Student: The target is small ribosomal subunit protein uS2 from Rickettsia typhi: MSKISPINIKELLDAGVHFGHKTSRWNPKMASYIYGERDDVHIIDLRQSAALMSVALNAIYETVKKDGKILFVSTKIQASDIIAEYAEKCGQYYVNNRWLGGMLTNWKTIACSIEKLEKLEKTLESEETRVCYTKKEILDMSRKKDKLLLSLAGIRNLNSKPDLLVVIDTNKEHIAINEAVKLNIPIVAVVDTNSNPDNINYPIPGNDDSIRSIRLYCSLFADAALQGLEESMKVSGVDIGTMQEHTDKALTSKTISKLKQTKKFSKTQNIDEETNTEFDQALSDACENKNSDNT

The starting design is a 78-residue minibinder: MSVIEKFRELGEKIEDPEQAGKLILLHREFREYMEALIAEAAETDEEKLKELKKEYREFTKMFQEKILYFLKLIREAR

This is the structural model for those sequences.
Amino acid sequence: MSKISPINIKELLDAGVHFGHKTSRWNPKMASYIYGERDDVHIIDLRQSAALMSVALNAIYETVKKDGKILFVSTKIQASDIIAEYAEKCGQYYVNNRWLGGMLTNWKTIACSIEKLEKLEKTLESEETRVCYTKKEILDMSRKKDKLLLSLAGIRNLNSKPDLLVVIDTNKEHIAINEAVKLNIPIVAVVDTNSNPDNINYPIPGNDDSIRSIRLYCSLFADAALQGLEESMKVSGVDIGTMQEHTDKALTSKTISKLKQTKKFSKTQNIDEETNTEFDQALSDACENKNSDNT
Amino acid sequence: MSVIEKFRELGEKIEDPEQAGKLILLHREFREYMEALIAEAAETDEEKLKELKKEYREFTKMFQEKILYFLKLIREAR
């Protein structure tokens, strides 16, 4: 049995989860989740929200228990900082500023961008390397680094596709949802009365605009992830057996590419003068092919 | 400094239980790095493979014990 506690409907009510959007802006596919209306605003059926939240939390728990990766996605102003906070608290990944088209479906391009970010950070942190550049060049590098961090901070350590997507506001994040559907990645999403619940594996009917509601969702998601991680560690922390589950061929290919990059990075810290030539020849074609048509 | 020692040093610097998430991510990064090294060595160098597996087990245990301790402290503080 899952360790996920039953959801307290009063807690959902106090957070305002039941307040939907104006009745005129509804999506008819949400009809079964609507309890009624008040003051031209649909009221969401919290009994269903509680049941569906429990199902979604169990999916998060089981994903993390199997050493899976959760990606939290919301660029909505009310949710942006909150999803980053809670993803970091549970040791998971996030996109909270801008979803770049192809972040999941064109991982080679994203991997190249992450490499650029890491190179900029190394250059800016090393006093030996900084001396080689003018103040203007250092400032330009810092601006480029900050721009990359806006999009990549939450996924820079995501070395493979996530195993579950968690979305706040499916209308705003439709690109991310479409990419996850294409890759057959399960989706947990808070769906408001104006949302399309199609393609959402674990819909949670609820308010997607209230900061209080969003914080409640994210705290529940983070707690479920931490419980899954704790259970995974109690079962598998004694033996090297977890390596057998993590060495499938696709994952191994990405990990080997990262290892080659790490070995070169360590060598170049000792011999800076030769880094650019060896890096150019040894880097994968994926980093160099950002303009190529893959179709 | 070796990449493995960098992971250990970073893990030791994380002393605030509320930063358990950072330690969780660091632990995953370490495991992925070591699993890649072990996969490569498994085909070429049996002695290095044994040394890598020993380091993997020792550091994984260190990370897991610290993470579980932090999570316990967080639960008890509530």
């Amino acid at each position: 049995m899952s360790k996920i506690s039953p959801i307290n409907i009063k807690e959902l009510l106090d957070a305002g989860v039941h307040f939907g959007h104006k009745t005129s802006r509804w999506n008819p596919k949400m009809a079964s989740y609507i309890y009624g209306e008040r003051d031209d605003v649909h009221i969401i059926d919290l009994r269903q929200s509680a049941a569906l939240m429990s199902v979604a939390l169990n999916a998060i728990y089981e994903t993390v228990k199997k050493d899976g990766k959760i990606l939290f996605v919301s660029t909505k102003i009310q949710a942006s900082d909150i999803i980053a906070e809670y993803a970091e608290k549970c040791g998971q990944y996030y996109v909270n500023n801008r979803w770049l088209g192809g972040m999941l479906t064109n991982w080679k391009t994203i991997a190249c961008s992450i490499e650029k970010l890491e190179k900029l950070e190394k250059t800016l942190e090393s006093e030996e390397t900084r001396v080689c550049y003018t103040k203007k060049e250092i400032l330009d590098m810092s601006r480029k680094k900050d721009k990359l961090l806006l999009s990549l901070a939450g996924i820079r350590n995501l070395n493979s596709k996530p195993d579950l997507l968690v979305v706040i506001d499916t209308n705003k994040e439709h690109i991310a949802i479409n990419e996850a559907v294409k890759l057959n990645i399960p989706i947990v999403a808070v769906v408001d009365t104006n949302s399309n619940p199609d393609n959402i594996n674990y819909p949670i009917p609820g308010n997607d605009d209230s900061i209080r509601s969003i914080r409640l969702y994210c705290s529940l998601f983070a707690d479920a992830a931490l419980q899954g991680l704790e259970e995974s560690m109690k079962v598998s922390g004694v033996d090297i057996g977890t390596m057998q589950e993590h060495t499938d061929k696709a994952l191994t290919s990405k990990t080997i590419s990262k290892l080659k990059q790490t070995k070169k990075f360590s060598k170049t810290q000792n011999i800076d003068e030769e880094t650019n030539t060896e890096f150019d020849q040894a880097l994968s074609d994926a980093c160099e092919n950002k303009n190529s048509d893959n179709t | 400094m070796s990449v493995i020692e960098k992971f250990r040093e970073l893990g030791e610097k994380i002393e605030d239980p509320e930063q358990a998430g950072k330690l969780i991510l660091l632990h995953r990064e370490f495991r992925e790095y070591m699993e890649a090294l072990i996969a490569e060595a498994a085909e070429t160098d049996e002695e290095k493979l044994k040394e890598l597996k020993k380091e993997y087990r020792e550091f994984t245990k260190m990370f897991q014990e610290k993470i579980l301790y932090f999570l316990k402290l967080i639960r008890e503080a509530r």

How does it sit?

Tutor: Its second helix lies against target Asp67, Lys69, Gly91, Tyr93 and Asn157, while its third meets a target helix bearing Leu226, Glu230 and Met233. All structures and binding effects here are computed predictions rather than measurements. Each candidate mutates the binder and is compared with the parent sequence, the best design so far.

Student: What does E35I do?

Tutor: Glu35, on helix 2, rests against target Met243. The mutation is predicted to be beneficial and is kept. The pose shifts and Ile35 has no steady partner, so the contacts leave the gain unexplained.

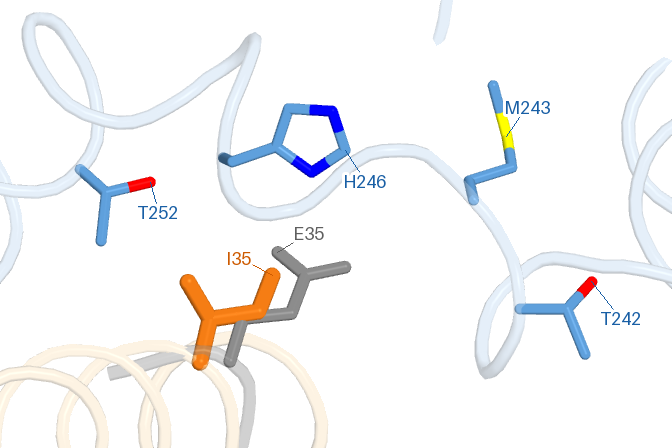
E35I near target Met243 and His246, with the old side chain gray, the new one orange and target residues blue. Dashes in these pictures mark polar contacts in a single prediction; a bond that most other predictions lack is treated as absent in the text.

Student: And K6R?

Tutor: Lys6, on helix 1, has no lasting target contact. Predicted binding is unchanged, and the parent sequence stays. Arginine keeps the charge and likewise finds no partner.

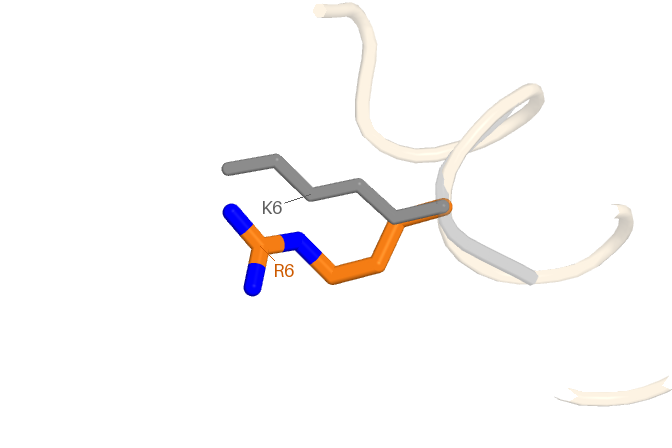
K6R, with the old binder overlaid on the new pose and no target residue nearby.

Student: What about G21A+R28K+E32G+E40Q?

Tutor: On helix 2, Gly21 grazes target residues 88–91 and Glu40 is free. Arg28 pairs with target Asp67 and bonds to the target's Gly68 backbone, while Glu32 engages target Lys69 and Asn159. Predicted binding is sharply reduced. In a different pose, Ala21 presses on target Cys90, Lys28 keeps only the salt bridge, and Gly32 and Gln40 lack partners. Lost polar bonds or crowding could be responsible.

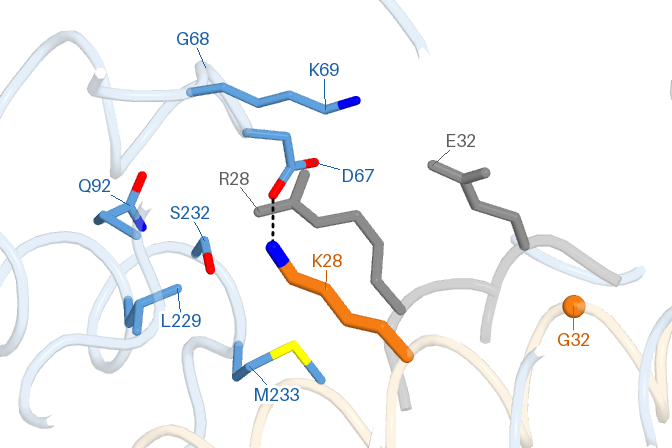
R28K and E32G near target Asp67, Gly68 and Lys69.

Student: How does R57S fare?

Tutor: Arg57, on helix 3, has no regular target partner. The mutation is predicted to be neutral and is not kept. Ser57 only brushes target Ile240, probably too lightly to matter.

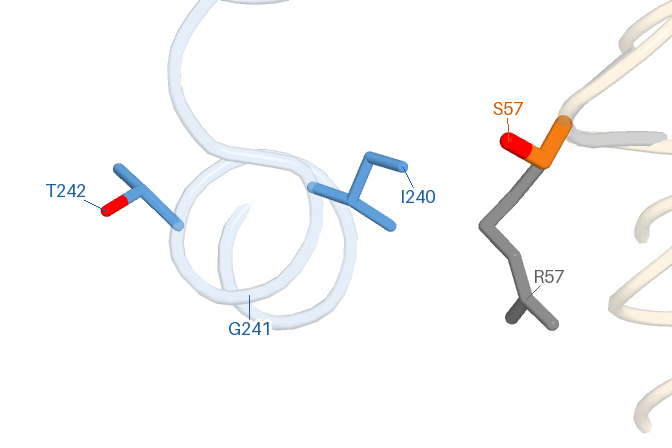
R57S beside target Ile240, Gly241 and Thr242.

Student: What happens with E29N+A36V?

Tutor: On helix 2, Glu29 hydrogen-bonds to target Asn157 and Ala36 skims target Leu259. Predicted binding is improved, and both mutations join the parent sequence. Asn29 keeps the bond, which apparently needs no charge, and Val36 grazes target Lys263. Neither mutation can be credited alone.

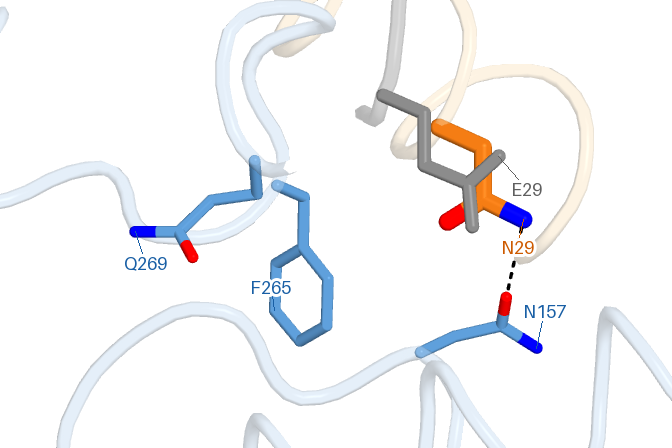
E29N with target Asn157, Phe265 and Gln269.

Student: And A39T+E43Y+Q64E+I67F?

Tutor: On helix 2, Ala39 meets target Ile256 and Glu43 is free; on helix 3, Gln64 and Ile67 lie against target Met233. The combination is predicted to be strongly deleterious. No reliable pose emerges, so new contacts are unknown. Added charge and bulk beside that methionine may fit poorly.

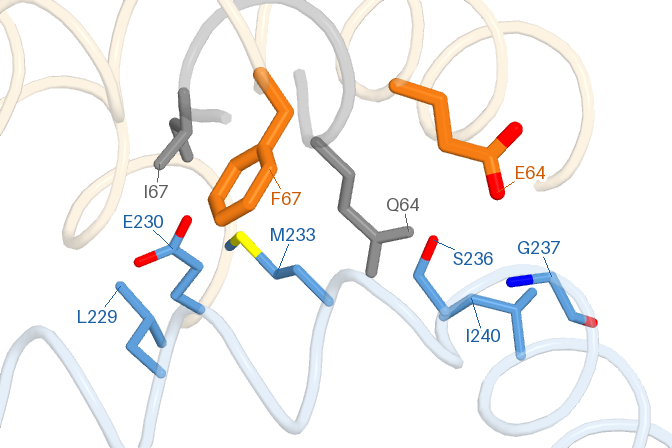
I67F and Q64E overlaid on the earlier pose, near target Glu230 and Met233.

Student: What of K48Y?

Tutor: Lys48, on helix 3, makes no steady target contact. Predicted binding is unchanged, so lysine stays. The tyrosine ring also finds nothing to rest on.

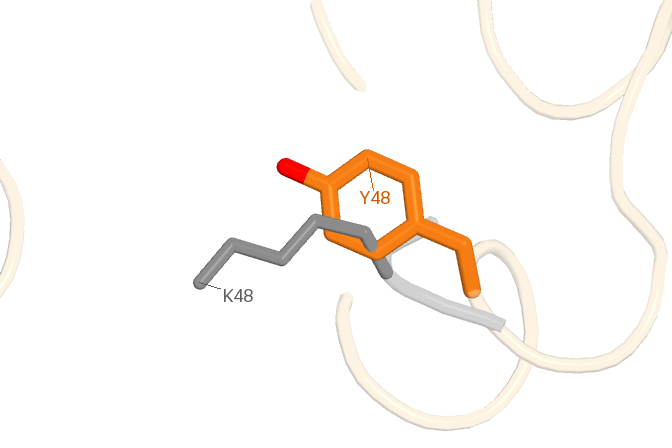
K48Y, with no target residue close enough to draw.

Student: How about N29H+A42Y+E43W+Q64E?

Tutor: Asn29 bonds to target Asn157, Gln64 contacts target Met233, and Ala42 and Glu43 are free on helix 2. Predicted binding is reduced. Both new aromatics at 42 and 43 reach target Leu251, the tryptophan only faintly. His29 and Glu64 retain their neighbors, but the hydrogen bond disappears. That loss, or the charge at 64, may outweigh the added packing.

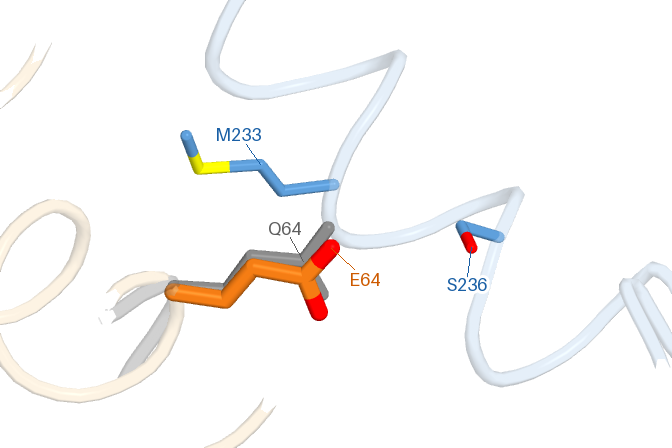
Q64E near target Met233 and Ser236, with the old binder overlaid on the new pose.

Student: What does G21A+A42F+K53D+R78K do?

Tutor: Gly21 skims the target around Cys90, Ala42 is free, Lys53 on helix 3 brushes target Asp248, and terminal Arg78 pairs with target Asp223. Predicted binding is greatly reduced. Lys78 keeps that bridge, while Phe42 and Asp53 lack partners. Ala21 presses on target Cys90, and binder Ile24, Leu25 and Arg28 lose contacts. The added methyl may wedge the helix away, though no candidate isolates it.

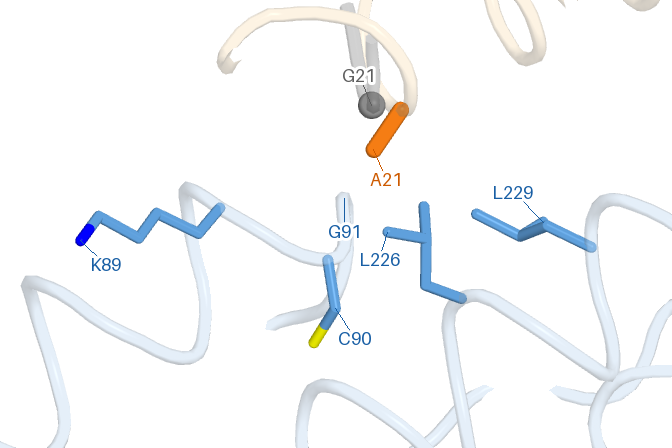
G21A near target Cys90 and Gly91, with the old binder overlaid on the new pose.

Student: And R31D+V36G+I67M+L71V?

Tutor: On helix 2, Arg31 pairs with target Asp67 and Val36 grazes target Lys263; on helix 3, Ile67 and Leu71 meet target Met233 and Leu226, respectively. This set is predicted to be highly deleterious. Met67 and Val71 still pack, but Asp31 and Gly36 disengage, and binder Arg28 loses its salt bridge. Repulsion from target Asp67 is plausible, and glycine may loosen the helix.

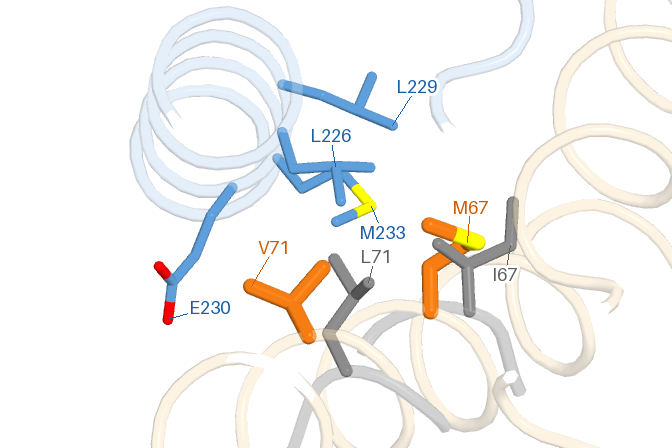
L71V and I67M with target Leu226, Glu230 and Met233.

Student: What comes of K6R+F59I+T60N+R75K?

Tutor: Lys6 lacks a steady partner, as do Phe59 and Thr60 on helix 3, where Arg75 pairs with target Glu230. The set is predicted to be beneficial and is carried forward. Lys75 preserves the bridge, Arg6 brushes target Thr277 and Asp280, Asn60 skims target Ile240, and Ile59 stays free. These light contacts explain little, and K6R alone is predicted to be neutral in an earlier parent sequence.

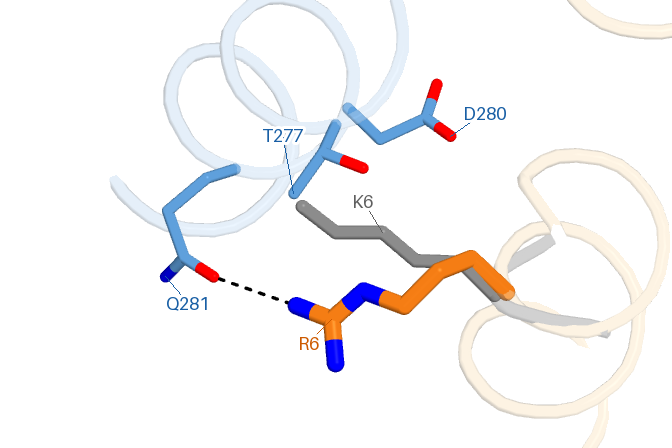
K6R near target Thr277 and Asp280, with the old binder overlaid on the new pose.

Student: What about I24L?

Tutor: Ile24, on helix 2, nestles against target Gly91 and Leu229. Predicted binding is sharply reduced. Leu24 keeps both neighbors and adds target Cys90 as the pose shifts. Only the branching differs, suggesting a site with strict shape requirements.

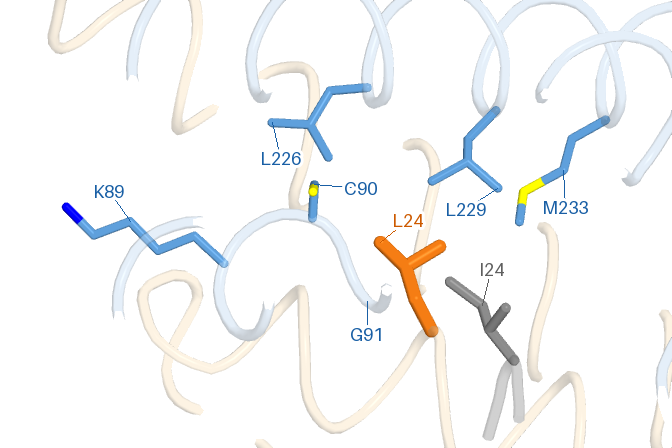
I24L among target Cys90, Gly91 and Leu229.

Student: And R28Y+Y33W?

Tutor: Arg28 engages target Asp67, Gly68 and Lys69, while Tyr33, farther along helix 2, leans on target Thr268. The pair is predicted to be strongly deleterious. The binder sits differently, with Tyr28 grazing target Asp280 and Leu283 and Trp33 unengaged. Losing arginine's charge and backbone bonds probably contributes.

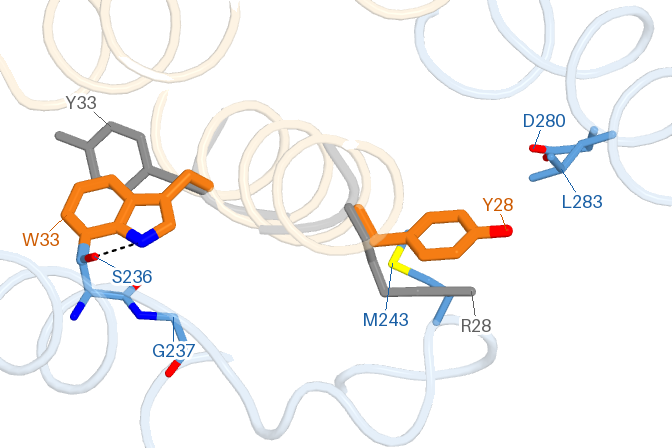
R28Y and Y33W with target Met243, Asp280 and Leu283, the old binder overlaid on the new pose.

Student: How does L10N fare?

Tutor: Leu10, on helix 1, rests on target Asp280. The mutation is predicted to be neutral, so leucine remains. Asn10 loses that contact, while binder Glu40 gains a salt bridge to target Lys263. The changes may offset each other, or leucine against a charged residue may offer little.

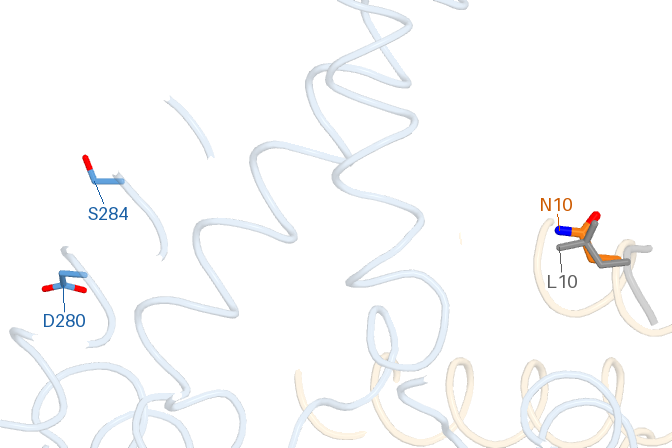
L10N near target Asp280 and Ser284.

Student: What happens with V3I+L26M+Q64T+L68N?

Tutor: Val3, on helix 1, meets target Glu273 and Asn276, and Leu26, on helix 2, brushes target Leu283. Gln64 and Leu68 share target Met233, with Leu68 also against target Glu230. Predicted binding is reduced. Ile3 moves to target Phe279, Met26 disengages, Thr64 keeps its contact, and Asn68 scarcely reaches its neighbors. Weaker hydrophobic packing at 68 is one possible cause.

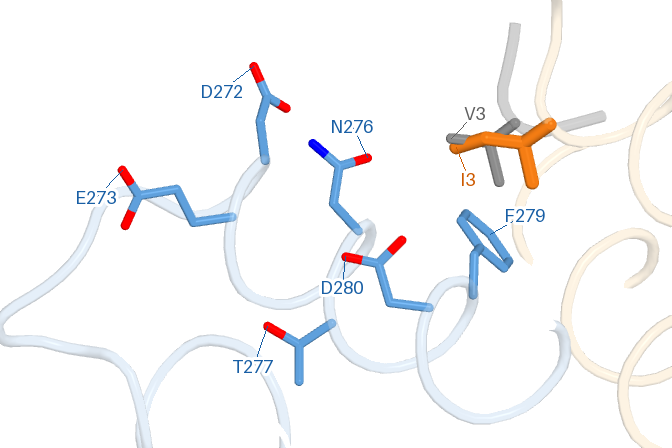
V3I near target Glu273, Asn276 and Phe279.

Student: And V3I+L10F+R28Q+K75Y?

Tutor: Val3 and Leu10 lie along target Glu273, Asn276 and Asp280, while Arg28 and Lys75 pair with target Asp67 and Glu230, respectively. Predicted binding is greatly reduced. Ile3 meets target Ile271 and Phe279, Phe10 meets target Leu283, and Tyr75 rests on target Glu230. Gln28 merely skims target Lys69 and Tyr93. The new packing seemingly cannot replace the lost salt bridges.

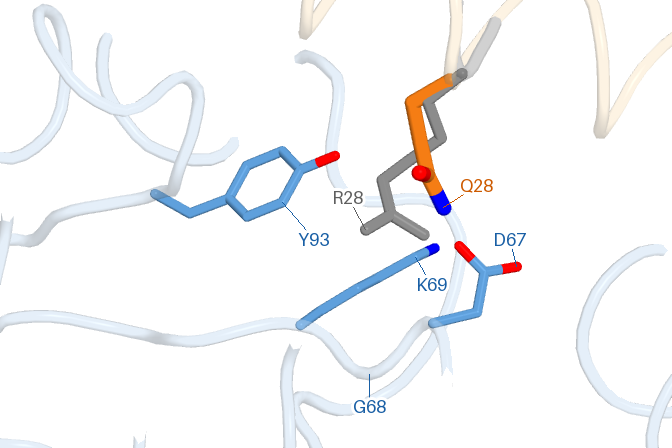
R28Q with target Asp67, Gly68, Lys69 and Tyr93.

Student: Which design is best overall?

Tutor: The one carrying K6R+E29N+E35I+A36V+F59I+T60N+R75K, with a confidently modelled interface and predicted binding much improved over the start: MSVIERFRELGEKIEDPEQAGKLILLHRNFREYMIVLIAEAAETDEEKLKELKKEYREINKMFQEKILYFLKLIKEAR

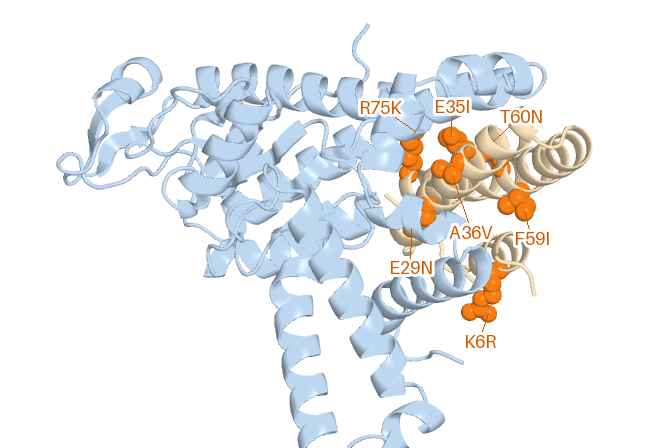
The final complex, with the target pale blue, the binder pale orange and side chains that differ from the start as orange spheres.

Student: What does this target want from a binder?

Tutor: The predictions favor complementary charges on helix 2: Arg28 and Arg31 facing target Asp67, and Glu32 facing target Lys69. Near target Cys90 and Gly91, they favor tiny Gly21 and beta-branched Ile24. On helix 3, they favor uncharged Gln64 and hydrophobic Ile67, Leu68 and Leu71 along target Met233 and Leu226, followed by positive residues at 75 and 78 for target Glu230 and Asp223.

They disfavor leucine at binder position 24. Less certainly, because those mutations come in groups, they also disfavor enlarging Gly21, replacing Arg28, placing acids at 31 or 64, and making position 68 polar.